Interviewer: How does a binder grip a helical surface where exposed aromatic rings, which favor greasy partners, sit beside acidic side chains that need polar ones? That is the problem on this bacterial polymerase nucleotidyl transferase domain-containing protein.

The target is: METPQDIERKLKAVKSYLQDEFGVEQIGYFGSFANGNYRDDSDLDVLVAFRRKIGWKFFDLKDYLESAIGRKVDLVTEGSLRKQWKQAILQQVKYV

The starting nanobody is: EVQLVESGGGVVQPGGSLRLSCAASGFTFTIIRSYWYRQAAGIERELIAMINSRGDAYHVDSVKGRFTISRDNSENTMYLQMNSLRAEDTGLYYCASLYLDNSPISRMLKYWGQGTLVTVSS

Predicted complex (target, then binder):
């Protein structure tokens, strides 16, 4: 079973590449992996911040992360979070 | 060596149909996303459709309902079915694909085909 530590290791390994290729400023995970309620089939919830808008490359980043992590990734930015959940997610997120 | 080769372009009357193909060969990499772009004279190359390895497809509004991207993983081939063609669809159509290389971090590489010409005229 893949653990949050395994997820963190994978994200850290690609972080410099994400910064260079996609303009990623910050990246972290939240949801089941952050709160310990994960299963083998759990999706990974990823919060990302960019230095600038990247347009359609957002989909490229999502697909890249899914390949790098080996599971479905729900990729969001702070601005895409629903207002009622935003503060809770930002307090929960584990940045790498 | 990865190569993408488009085919199926040609001359067609308005309202007609064409099916473009993009054959991928020579790859030792995993394809994670494929695209169709088009370029009309005097205009920057524009994305018109994309599809990932799971089959999730997206089409820009100007072609939605008329064009359909698809792929056949068993043949390493991507298609663009173009229906109800209009004069403004005239242009050079390119396929492109994203691959992950064999490096430890699996870097993304984007490859382009040479283009196939579509002309919509009466």
């Amino acid at each position: 079973m893949e653990t949050p530590q395994d997820i963190e290791r994978k994200l850290k390994a690609v972080k410099s590449y994400l910064q260079d290729e996609f303009g990623v400023e910050q990246i972290g995970y939240f949801g089941s992996f952050a709160n310990g309620n994960y299963r083998d089939d759990s999706d990974l919830d990823v919060l990302v911040a960019f230095r600038r808008k990247i347009g359609w490359k957002f989909f490229d980043l999502k697909d890249y992360l899914e390949s790098a992590i080996g599971r479905k990734v729900d990729l969001v930015t702070e601005g895409s979070l629903r207002k009622q959940w935003k503060q809770a997610i930002l307090q929960q997120v584990k940045y790498v | 060596e990865v190569q993408l080769v488009e085919s199926g372009g040609g001359v067609v009357q308005p309202g007609g149909s064409l099916r473009l193909s993009c054959a991928a060969s020579g790859f030792t990499f995993t394809i994670i996303r494929s695209y169709w772009y088009r370029q009309a004279a005097g205009i920057e190359r524009e994305l018109i459709a994309m599809i990932n390895s799971r089959g999730d497809a997206y089409h820009v509004d100007s072609v939605k309902g008329r064009f359909t991207i698809s792929r056949d993983n068993s043949e390493n081939t991507m298609y663009l079915q173009m229906n109800s063609l209009r004069a403004e669809d005239t242009g050079l159509y390119y396929c492109a694909s994203l691959y992950l290389d064999n490096s430890p971090i699996s870097r993304m590489l984007k490859y382009w085909g040479q283009g196939t010409l579509v002309t919509v005229s009466s």

Designer: Numbering sequentially along each chain, the binder's L47, M50 and Y58 meet target W56, while its CDR3 loop covers target Y17 and Y64. Binder R33, Y35 and R54 face the target's acidic D60, D63 and E66. All structures and binding effects here are computed, not measured.

Interviewer: What does R54N+Y58F do?

Designer: In CDR2, R54 forms a salt bridge with target E66 near the like-charged K62, and Y58 rests against target W56. The design is predicted to bind worse, so the start remains the working design. No reliable binding geometry emerges to show which swap is responsible.

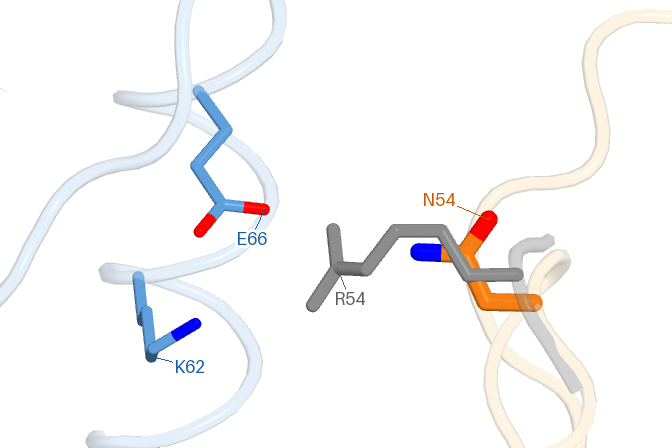
R54N beside target K62 and E66, with the old side chain gray, the new one orange and target residues blue. Throughout, dashed lines are the polar contacts of just the one model drawn; a bond that most other predictions lack is treated as absent in the text.

Interviewer: And M50S+R54D?

Designer: M50, in CDR2, touches target W56 and F59, and R54 pairs with target E66. Predicted binding is about the same, and neither swap is kept. S50 has no stable contact, D54 faces a like charge in E66, and binder R33 loses target F59 and D60. A new hydrogen bond from binder N52 to target D63 may compensate.

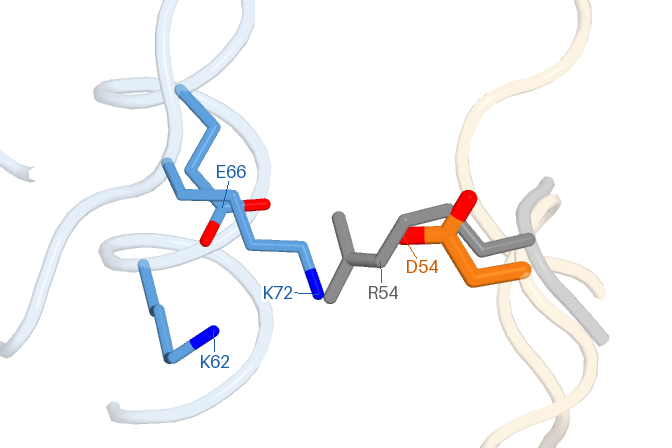
R54D with target K62, E66 and K72.

Interviewer: What about Y58L+S106L?

Designer: Y58 lies against target W56, while S106 in CDR3 only grazes target Y64. This is predicted to bind far better and becomes the working design. L58 reaches both W56 and F59 on the target, L106 meets target S67, and binder M108 gains packing against target Y17 and E21. Closer nonpolar fit probably helps, though either leucine could be responsible.

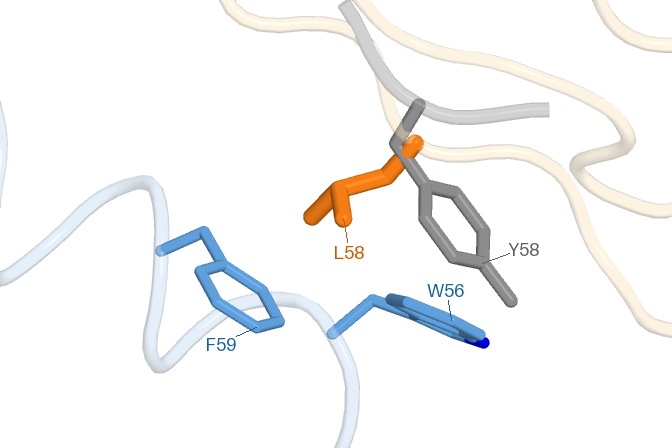
Y58L with target W56 and F59.

Interviewer: How does L100S+R107V fare?

Designer: In CDR3, L100 contacts target Y64 and R107 lies along target Y17. The pair is predicted to bind far worse and is dropped. Its placement is uncertain, but shorter side chains plausibly leave those rings less covered.

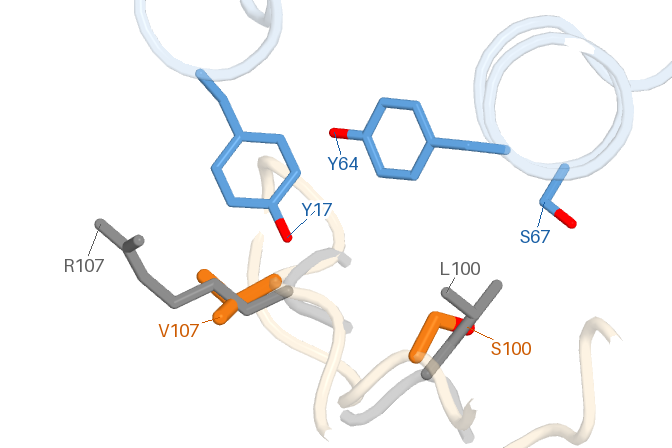
R107V+L100S with target Y17, Y64 and S67.

Interviewer: What happens with M50Y+L58M+L106S?

Designer: M50 and L58 share target W56 and F59, and L106 touches target S67. Predicted binding is far worse, so the working design stands. Without a dependable structure, I can only suggest that tyrosine crowds the aromatic patch while serine gives up leucine's packing.

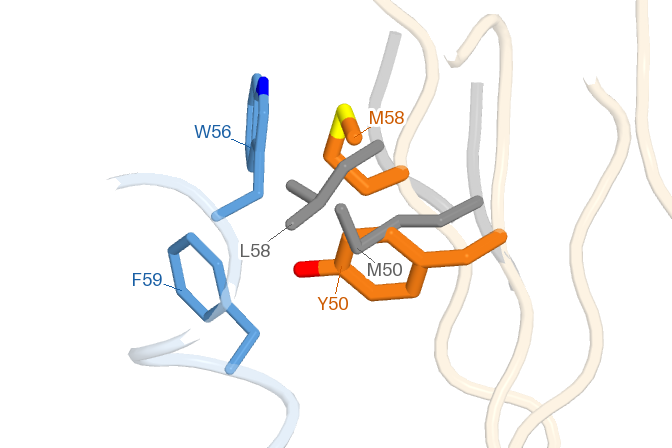
M50Y+L58M with target W56 and F59.

Interviewer: And L58Y+M108L?

Designer: L58 covers target W56 and F59. M108, in CDR3, nestles among target Y17, E21, F22 and Y64, with a backbone hydrogen bond to Y17. The design is predicted to bind far worse and is set aside. Y58 misses F59, and L108 keeps the hydrogen bond but loses packing against Y17 and E21. Binder I105 also loses its contacts, although L100 and L106 gain some, suggesting that the loop settles differently.

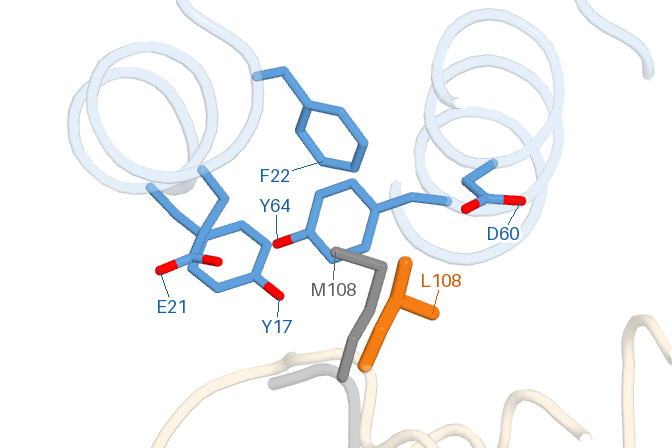
M108L with target Y17, E21, F22, D60 and Y64.

Interviewer: What comes of I32P+L58R+I105Q?

Designer: I32, in CDR1, brushes target D63, Y64 and S67, and L58 covers the aromatic patch. I105 touches target V14 and Y17 and makes a backbone hydrogen bond to Y64. This combination is predicted to bind far worse and is not kept. No clear pose results, but polar groups may suit those greasy surfaces poorly, and proline may distort CDR1.

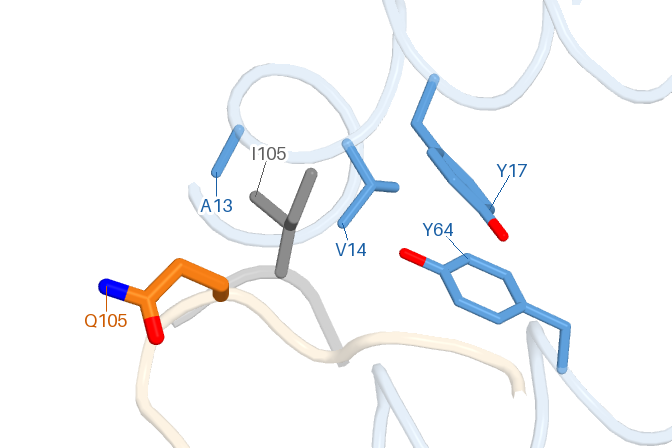
I105Q with target A13, V14, Y17 and Y64.

Interviewer: How about Y35N+M50I+R107Q?

Designer: Y35, in CDR1, hydrogen-bonds to target D60, M50 contacts target W56 and F59, and R107 leans on target Y17. The prediction is far worse binding, so nothing carries forward. Asparagine may be too short to reach D60, though the modelled complex is too uncertain to tell.

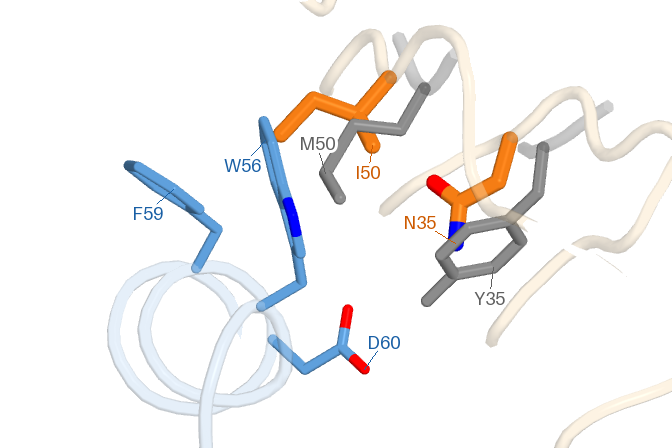
M50I+Y35N with target W56, F59 and D60.

Interviewer: What does R33K+R54K+K110Y do?

Designer: R33, in CDR1, bridges to target D60 and D63 and touches F59. R54 sits by target E66 and K62, while K110 in CDR3 has no consistent partner. The result is predicted to bind better and becomes the working design.

K33 keeps the salt bridges, rests against D63 and hydrogen-bonds to the F59 backbone. K54 holds E66 without approaching K62, and Y110 hydrogen-bonds to D60. Binder N52 gains D63, while L98 loses D60. Less repulsion and added hydrogen bonding may explain the shared gain.

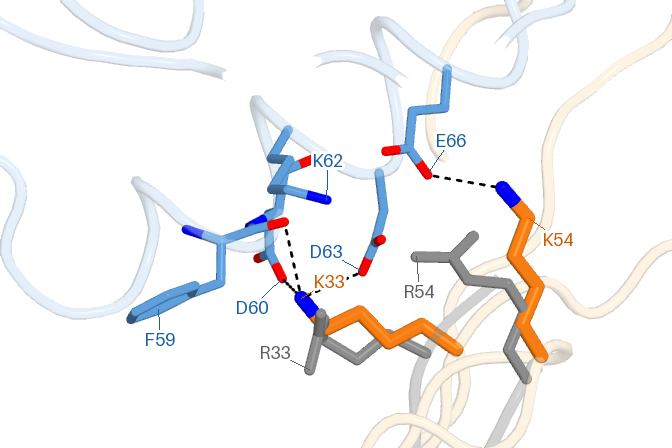
R33K+R54K with target F59, D60, K62, D63 and E66.

Interviewer: And N52Y+Y110D?

Designer: N52, in CDR2, hydrogen-bonds to target D63, as Y110 does to target D60. This design is predicted to bind far worse and is discarded. Its geometry is unresolved, but aspartate could repel D60, and tyrosine may not fit where asparagine does.

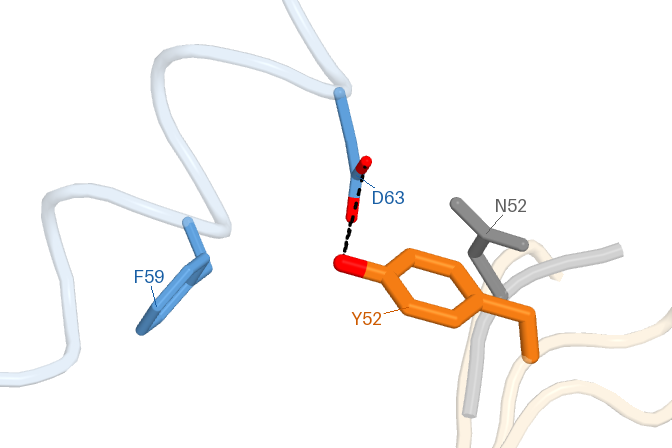
N52Y with target F59 and D63.

Interviewer: What about I32L+M108W?

Designer: I32 skims target D63 and S67, while M108 sits among target Y17, E21, F22 and Y64. Binding is predicted to be far worse, leaving the working design unchanged. There is no trustworthy pose, though tryptophan's rigid rings may be too large for a space that suits flexible methionine.

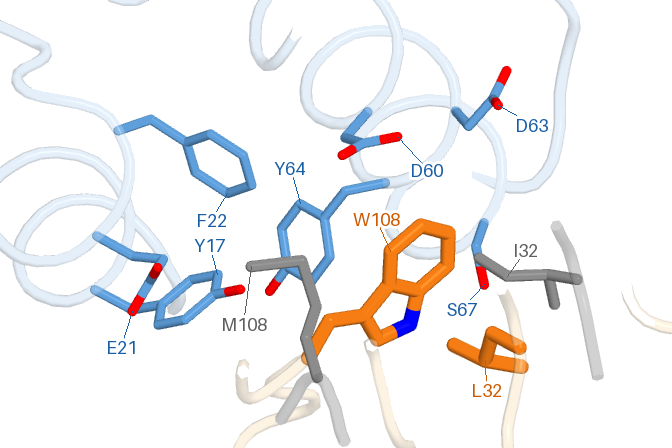
M108W+I32L with target Y17, E21, F22, D60, D63, Y64 and S67.

Interviewer: How does K33R+I105L fare?

Designer: K33 engages target F59, D60 and D63, and I105 meets target V14, Y17 and Y64. The pair is predicted to bind far worse and is dropped. Its contacts cannot be assigned. Since earlier working designs carry R33, suspicion leans toward the altered branching at 105.

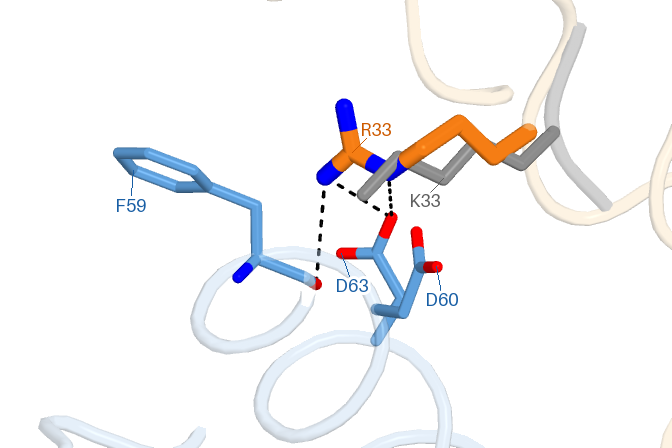
K33R with target F59, D60 and D63.

Interviewer: What happens with K33H+L106Y?

Designer: K33 pairs with target D60 and D63, while L106 now lightly contacts target Y17, Y64, S67 and A68. Far worse binding is predicted, so neither swap stays. The structure is uncertain, but histidine, shorter and mostly neutral, probably serves the acids poorly, and tyrosine may crowd CDR3.

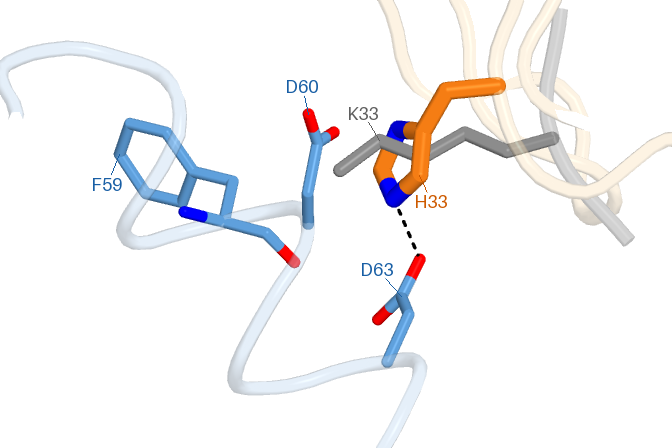
K33H with target F59, D60 and D63.

Interviewer: And Y35R+L106Q?

Designer: Y35 lies against target D60 and hydrogen-bonds to it, and L106 has those same light contacts. The design is predicted to bind far worse and is set aside. R35 does form a salt bridge with D60, and Q106 grazes target Y64, but binder N52 loses target D63 and K54 loses target E66. The new charge pair may come at the expense of CDR2's fit.

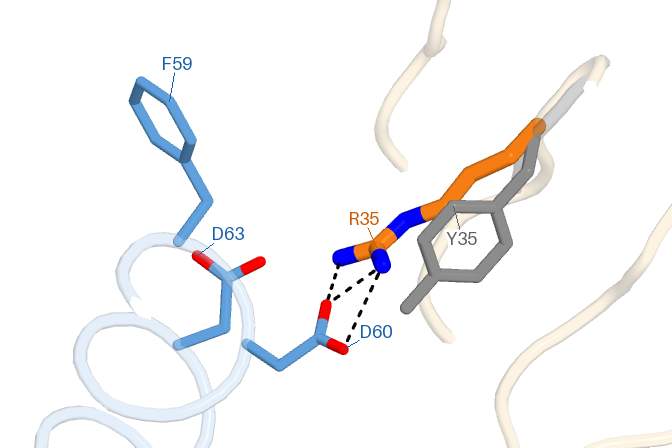
Y35R with target F59, D60 and D63.

Interviewer: What comes of K33R+M50S?

Designer: K33 holds target F59, D60 and D63, while M50 now touches only target W56. This is predicted to bind better and becomes the working design. R33 bridges only to D63 and S50 has no lasting contact, but binder I32 now settles against D63 and L98 against D60. A smaller residue at 50 might ease the fit, though the contacts do not clearly explain the gain.

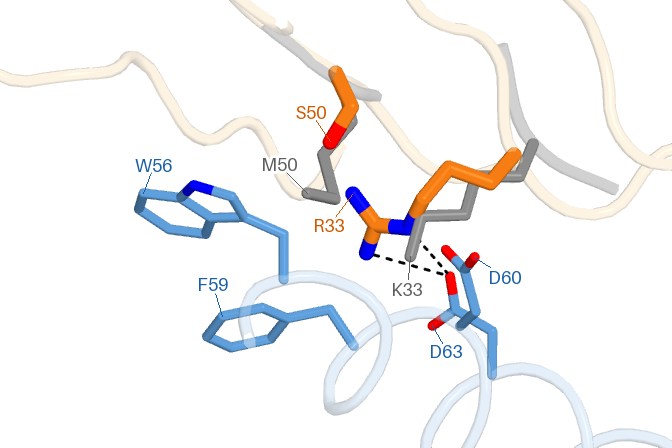
K33R+M50S with target W56, F59, D60 and D63.

Interviewer: How about I32N+R33Y?

Designer: Both positions contact target D63, I32 through packing and R33 through a salt bridge. Predicted binding is far worse, and the swaps are not kept. No convincing pose emerges, but losing the positive charge beside D63 is a plausible cause.

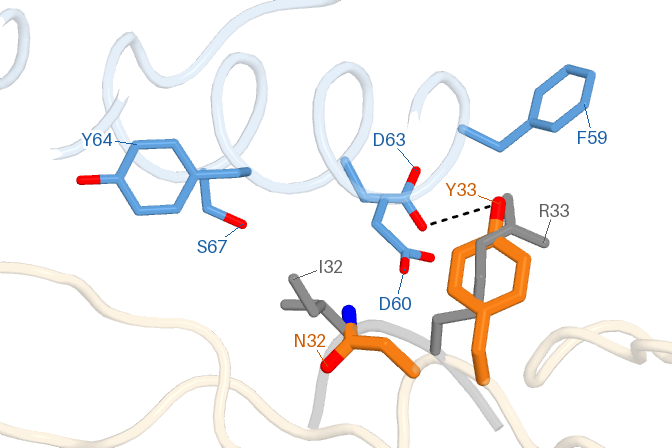
R33Y+I32N with target F59, D60, D63, Y64 and S67.

Interviewer: Which design comes out best overall?

Designer: The one carrying M50S+R54K+Y58L+S106L+K110Y. It has a confidently modelled interface and is predicted to bind far better than the start.

Its sequence is: EVQLVESGGGVVQPGGSLRLSCAASGFTFTIIRSYWYRQAAGIERELIASINSKGDALHVDSVKGRFTISRDNSENTMYLQMNSLRAEDTGLYYCASLYLDNSPILRMLYYWGQGTLVTVSS

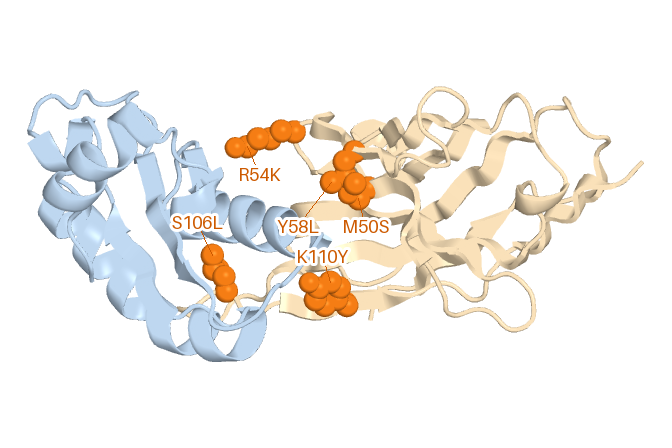
The whole final complex, with the target pale blue, the binder pale orange and side chains that differ from the start as orange spheres.

Interviewer: So what does this target want from a binder?

Designer: The predictions favor nonpolar cover for its rings. Binder L47, L58 and V60 surround target W56, with L58 also reaching F59. In CDR3, L100, I105, R107 and M108 cover the target's Y17 and Y64 region, with L106 against target S67 and A68.

For the acids, they favor positive charges and hydrogen-bond donors: binder R33 or K33 and N52 at target D63, K54 at target E66, and Y35 and Y110 at target D60. Binder position 50 can be small.

Because the swaps come in groups, individual cautions are inferences. The predictions disfavor designs with rings at binder positions 33, 50 or 52, arginine at 35 or 58, an acid at 110, or shortened side chains at 100 and 107. Shape appears to matter as much as greasiness, since even leucine in place of I105 or M108 accompanies far worse predicted binding.